# Replacements in a minibinder against a cyanobacterial phosphatase domain

The target is a phosphotyrosine protein phosphatase I domain-containing protein from Cyanophyceae.

Target sequence: MKNVMFVCQESTYSKMAEAWMHKLSDKQIHVSSSYLGMSQINAHCVSVMDEVDLDIRNIDGQPLNNFNPKSFDTVIVLSNNKVELDDEWMLRRTFDEWSLPQADDESLDSFRQVRDAIRDRVELLLMLHAC

Starting binder sequence: SLRRIIEGSVGTVQRILKDYGIEPTDEAVKQSLEIFRSIYENGEVDKEQLLDPKQLYNTLRVAVMRYEKANQ

Every structure and every effect on binding described here comes from computational prediction, not from measurement.

## Helix 4 and target D87

The R66→Q replacement seems to hurt predicted binding. In the starting design, which is the first incumbent, R66 on binder helix 4 forms a salt bridge with target D87. Glutamine reaches the same aspartate but offers only a neutral hydrogen bond, which suggests that positive charge matters here. Elsewhere, binder Y20 and R61 gain hydrogen bonds, although R61 also comes close to the like-charged target K82.

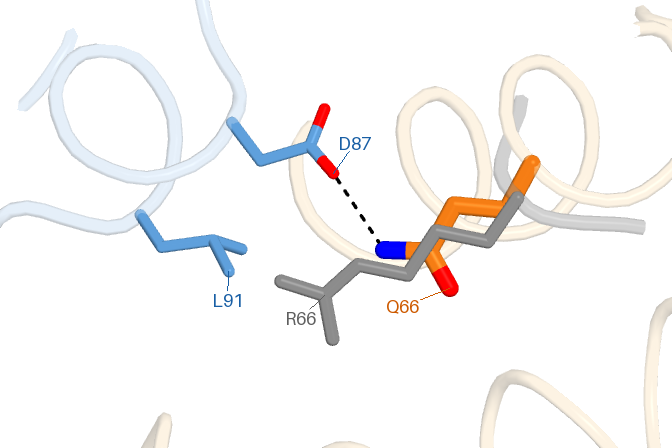
Binder R66→Q beside target D87 and L91, with the old side chain in gray, the new one in orange and target residues in blue. Here and below, any dashes link polar atoms that lie close in one sampled model; a bond that most other predictions lack is treated as absent in the text.

## The binder loop and helices around target L91 and R93

Modeling suggests that, upon V45→I, the binder retains its affinity for the target. V45 lies in the loop before helix 3 and rests against target L91, as does isoleucine. Both are hydrophobic and branched at the β-carbon, and the extra carbon apparently adds little. The incumbent keeps V45.

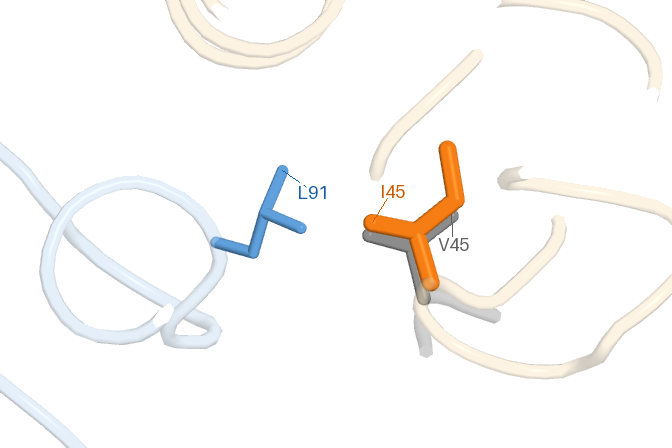
Binder V45→I next to target L91.

For the binder carrying E44→N and Q49→N, predicted association is disfavored relative to the incumbent. Both side chains become shorter. In the binder loop, N44 only grazes target L91, where E44 lies against it. On helix 3, N49 still contacts target R93 but trades hydrogen bonds to the backbone of L91 and R92 for one to the backbone of R93. Binder E48 loses its salt bridge with R93, while binder R66 gains one with target E88. Reduced reach may be the problem, though either replacement could be responsible.

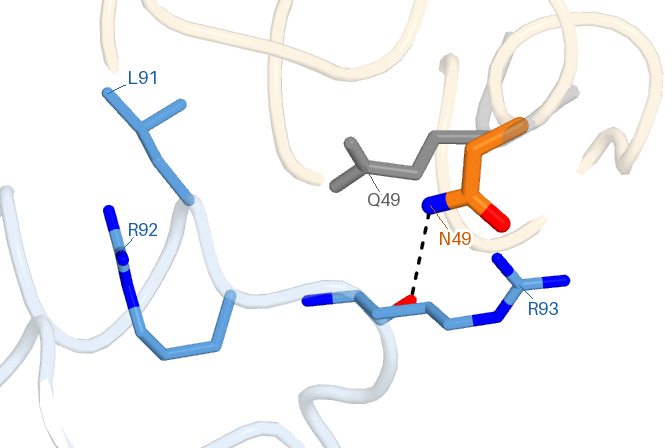
Binder Q49→N with target L91, R92 and R93.

Predicted affinity after E44→L is reduced. Leucine looks like a natural partner for target L91, and it does pack there, as the glutamate does. Binder R61 even gains a hydrogen bond to the backbone of target V83. These contacts do not explain the loss, but the variant shows that a hydrophobic neighbor does not always call for a hydrophobic replacement.

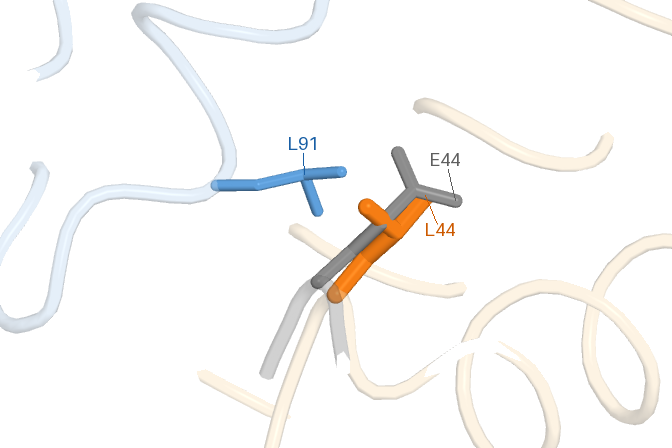
Binder E44→L next to target L91.

Computed binding strength for the variant with Q55→F and M65→Y is far lower than for the incumbent. On helix 4, Q55 lies against target T94 and hydrogen-bonds to the backbone of F95, both in a strand. Phenylalanine has no polar group for that bond and settles against target R93 instead. Y65 gives up the methionine's packing on target M90 and scarcely meets D87.

Binder D46 and E48 also lose their salt bridges with R93, and binder Q49 loses its bond to the L91 backbone. The rings seem to disturb a whole polar network, although their separate effects are unknown.

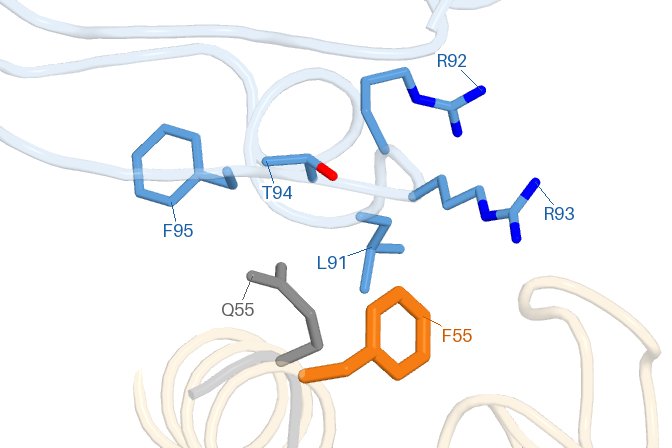
Binder Q55→F with target L91, R92, R93, T94 and F95.

V45→W likely disfavors complex formation. Despite its size, tryptophan makes only glancing contact with target L91, and binder Q49 loses its hydrogen bond to that residue's backbone. Since isoleucine is tolerated, this loop position probably accepts a little extra volume but not a broad, rigid ring.

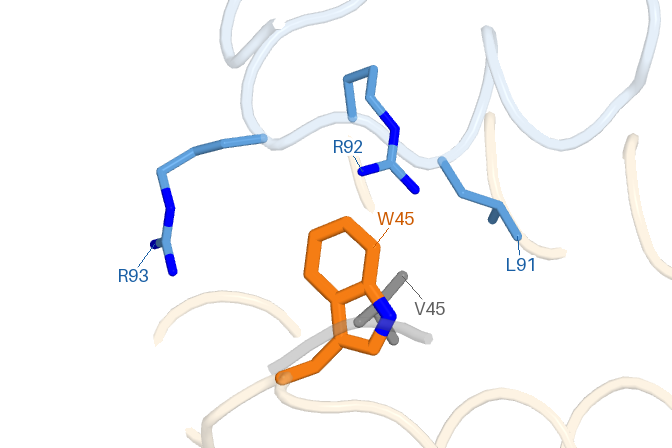
Binder V45→W with target L91, R92 and R93.

## Side chains facing target M90 and L91

The V62→Y replacement seems to hurt predicted binding severely. V62 on binder helix 4 nestles against target D87, M90 and L91, all in a short helix. With tyrosine, the modeling finds no reliable placement for the binder, so no new contacts can be described. A plausible reading is that a space suited to valine cannot hold an aromatic ring.

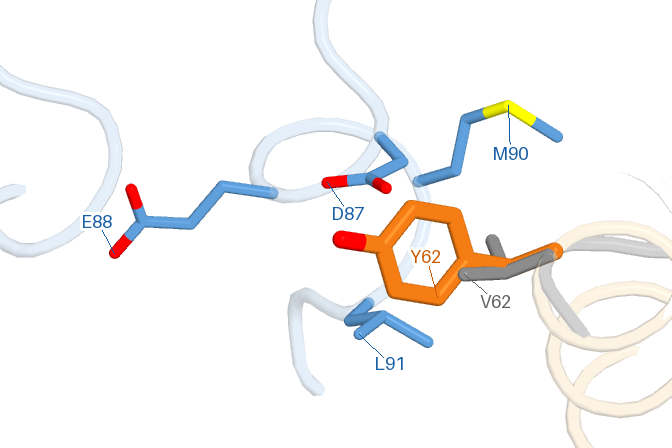
Binder V62→Y, with the variant laid onto the earlier design's pose, beside target D87, E88, M90 and L91.

Modeling suggests that, upon R61→A, the binder loses affinity. This helix 4 arginine both packs against target M90 and forms a salt bridge with target E97, a combination that suits a long carbon chain with a charged tip. Alanine keeps no consistent contact with the target. The loss could reflect the missing packing, the missing charge or both.

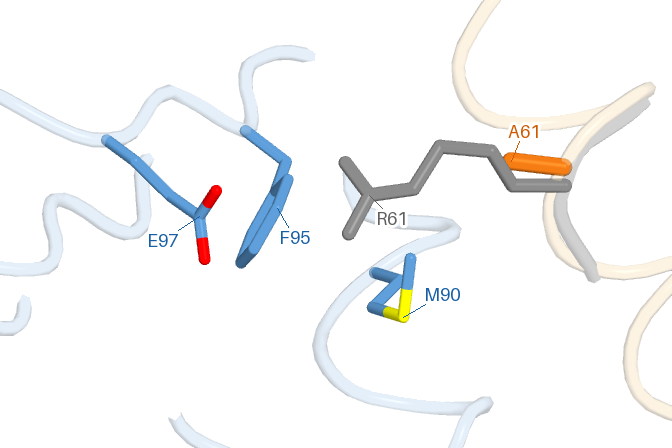
Binder R61→A with target M90, F95 and E97.

For the binder carrying V45→M and E48→Q, predicted association is strongly disfavored relative to the incumbent. The flexible methionine fails to maintain the valine's contact with target L91. On helix 3, glutamine preserves the shape of E48 but removes its charge, and the salt bridge with target R93 dwindles to a faint touch. Both a hydrophobic and an ionic contact fade, so neither replacement can be blamed alone.

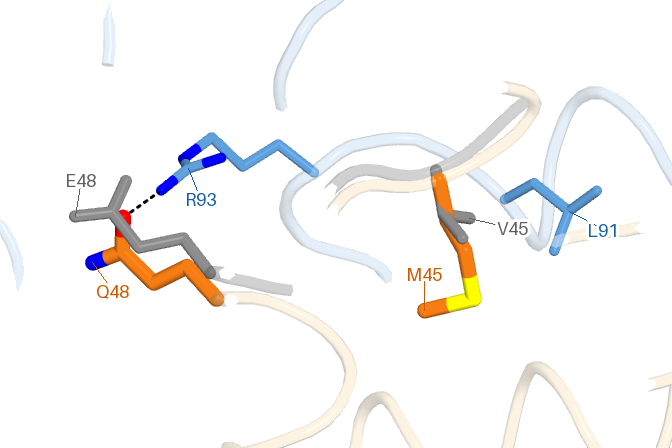
Binder V45→M and E48→Q with target L91 and R93.

## Helix 4 along the target's acidic residues

Predicted affinity after K54→R and M65→R is improved. At binder position 54, arginine does what lysine does, lying against target D96 and forming a salt bridge with it. At position 65, packing on target M90 gives way to salt bridges with target E84 and D87 and a hydrogen bond to the backbone of L85.

Arginine's guanidinium group can donate hydrogen bonds in several directions, which suits a patch of carboxylates and backbone oxygens. The new contacts point to R65 as the likelier source of the gain, but neither replacement is tested alone. Both are carried forward in the new incumbent.

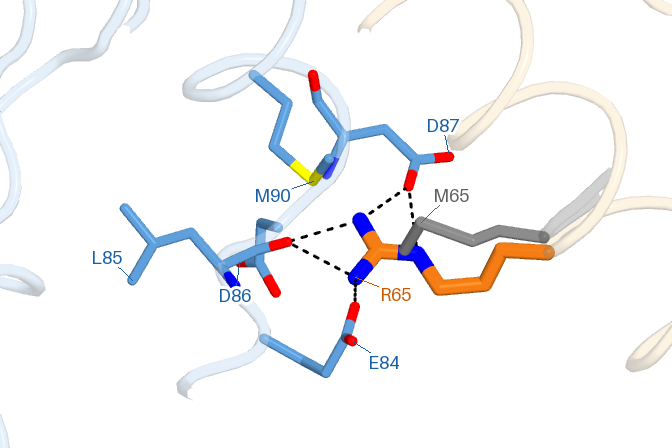
Binder M65→R with target E84, L85, D86, D87 and M90.

Computed binding strength for the variant with R65→I and R66→K is far lower than for this incumbent. K66 preserves the salt bridge with target D87. I65, however, can form none of the arginine's polar bonds and only brushes target E84 and M90. This suggests that position 65 accounts for much of the drop, though a cost from lysine cannot be excluded.

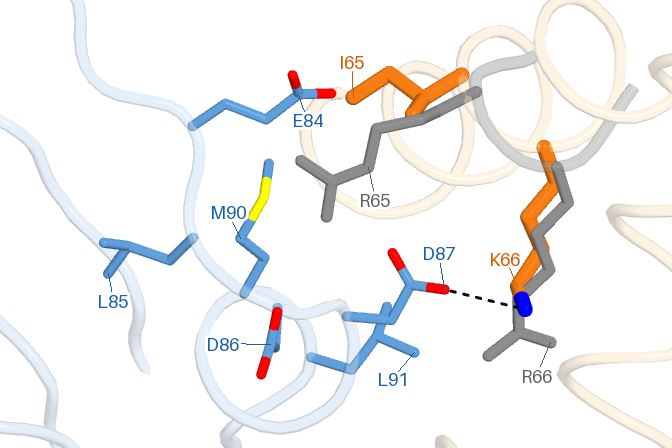
Binder R65→I and R66→K with target E84, L85, D86, D87, M90 and L91.

## The target strand at F95 and the neighboring loop

N58→L likely disfavors complex formation, and by a wide margin. N58 on binder helix 4 packs against target F95 and hydrogen-bonds to its backbone, whereas leucine keeps only the packing. Binder E44 also loses contact with target L91, and binder Q55 with target R93 and T94, while binder R61 gains a salt bridge to target E84. The spread of changes suggests that leucine unsettles the fit beyond the missing hydrogen bond.

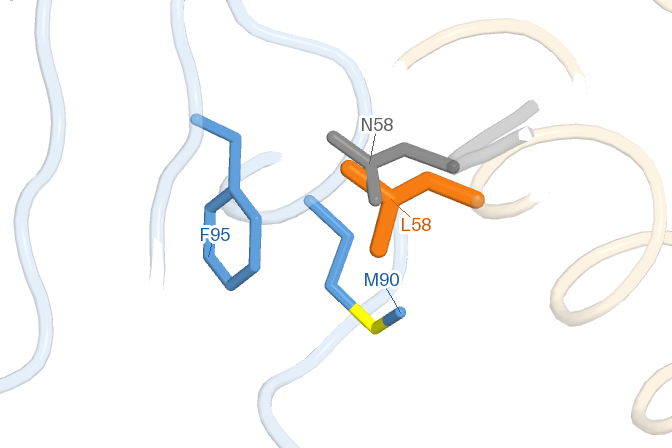
Binder N58→L with target M90 and F95.

Together, Q49→M and N58→I seem to do little to predicted binding. M49 stays against target R93 but cannot make the glutamine's backbone hydrogen bonds. I58 likewise gives up the bond to target F95, while packing against both F95 and M90. Binder Q55 loses contact with R93, and binder R61 with M90.

The backbone bond at position 58 is therefore not indispensable in this pairing. Isoleucine's broader packing may compensate, but the accompanying replacement prevents a clean comparison with leucine. The incumbent stands.

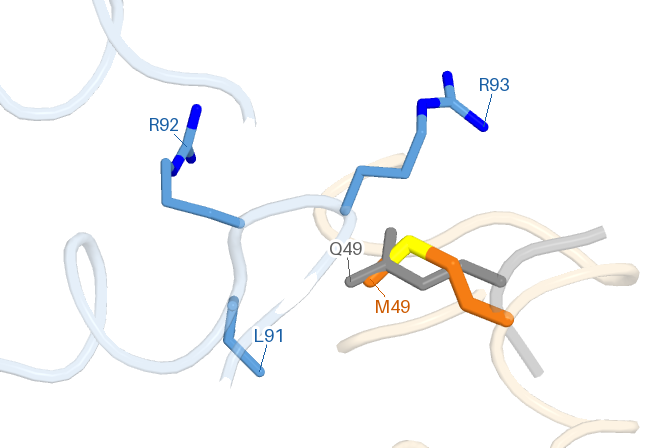
Binder Q49→M with target L91, R92 and R93.

Modeling suggests that, upon E44→Q, the binder keeps about the same affinity. Glutamine lies against target L91 just as glutamate does, so the negative charge appears dispensable. Taken with the leucine and asparagine variants, this hints that the loop position prefers a long side chain with a polar end. The incumbent retains E44.

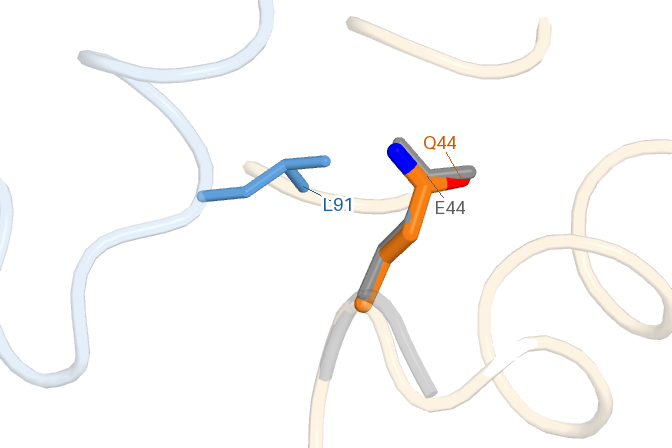
Binder E44→Q next to target L91.

## Helices 2 and 4 across the binding site

For the binder carrying I39→F and R65→I, predicted association is heavily disfavored relative to the incumbent. On helix 2, F39 packs against target L91, which I39 hardly reaches, but binder E44 loses its own contact there. I65 rests on target M90 and forfeits the polar bonds to E84, L85 and D87. Both variants containing I65 fare much worse, which implicates the loss of arginine, although each includes another replacement.

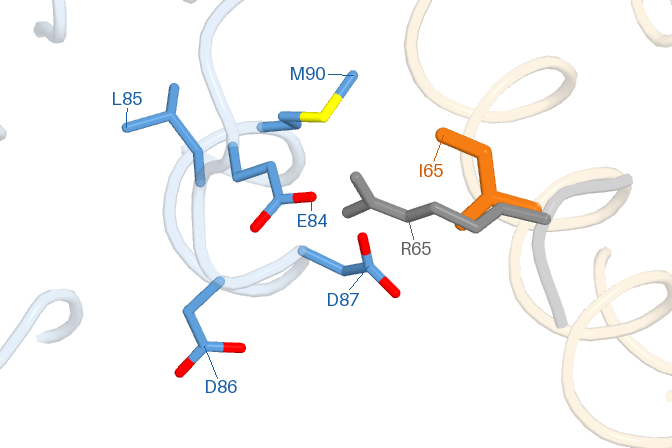
Binder R65→I with target E84, L85, D86, D87 and M90.

Predicted affinity after N58→Y is improved. Tyrosine gives up the hydrogen bond to the backbone of target F95 but extends along F95, D96 and E97. It hydrogen-bonds to D96 and E97, including the E97 backbone. Binder R61 gains a salt bridge with target E84, and binder Q55 loses contact with target R93.

Both of those side effects also occur with leucine, so they are unlikely to explain the gain alone. More probably, a broad ring with a polar hydroxyl suits a strand that offers both packing surface and hydrogen-bond partners. This variant becomes the incumbent.

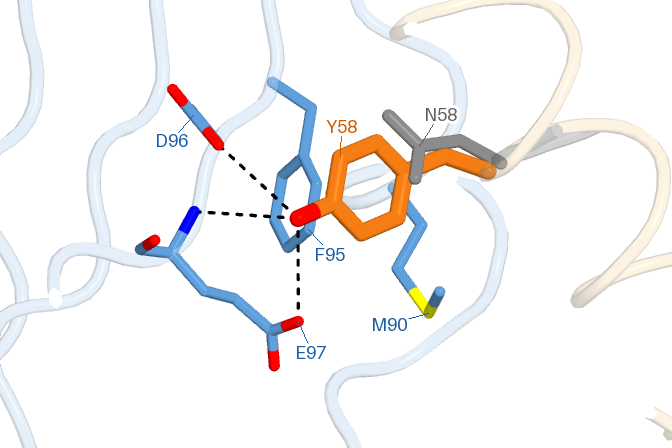
Binder N58→Y with target M90, F95, D96 and E97.

## What the target asks of a binder

The best design overall carries K54→R, N58→Y and M65→R. It is predicted to bind far better than the starting design, and its interface is modeled with confidence.

Final binder sequence: SLRRIIEGSVGTVQRILKDYGIEPTDEAVKQSLEIFRSIYENGEVDKEQLLDPRQLYYTLRVAVRRYEKANQ

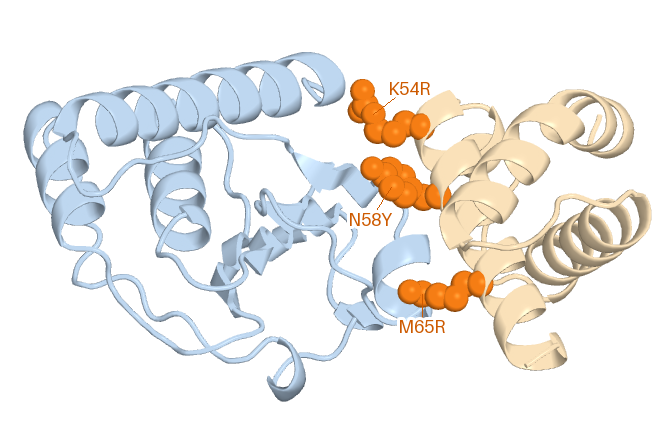
The whole final complex, with the target in pale blue, the binder in pale orange and side chains that differ from the start as orange spheres.

The predictions favor a binder whose helix 4 presents positive charge to the target's acidic residues. Binder R61 pairs with target E84 and E97, R65 with E84 and D87, R66 with D87, and R54 with D96. Along the target strand, they favor tyrosine at binder position 58 and keeping Q55 for its backbone hydrogen bond.

Around target M90 and L91, compact hydrophobic side chains fare best: valine at binder position 62, and valine or isoleucine at 45, with binder T59 also resting on L91. Position 44 accepts glutamate or glutamine. Target R93 is met by the acidic binder residues D46 and E48, while binder Q49 bonds to the neighboring backbone.

The predictions argue against large rings at binder positions 45 and 62, leucine at 44 or 58, and removing the charge at 61 or 66. With less certainty, because the evidence comes from paired replacements, they also discourage a neutral residue at 48 and an aromatic one at 55, and they favor keeping arginine at 65.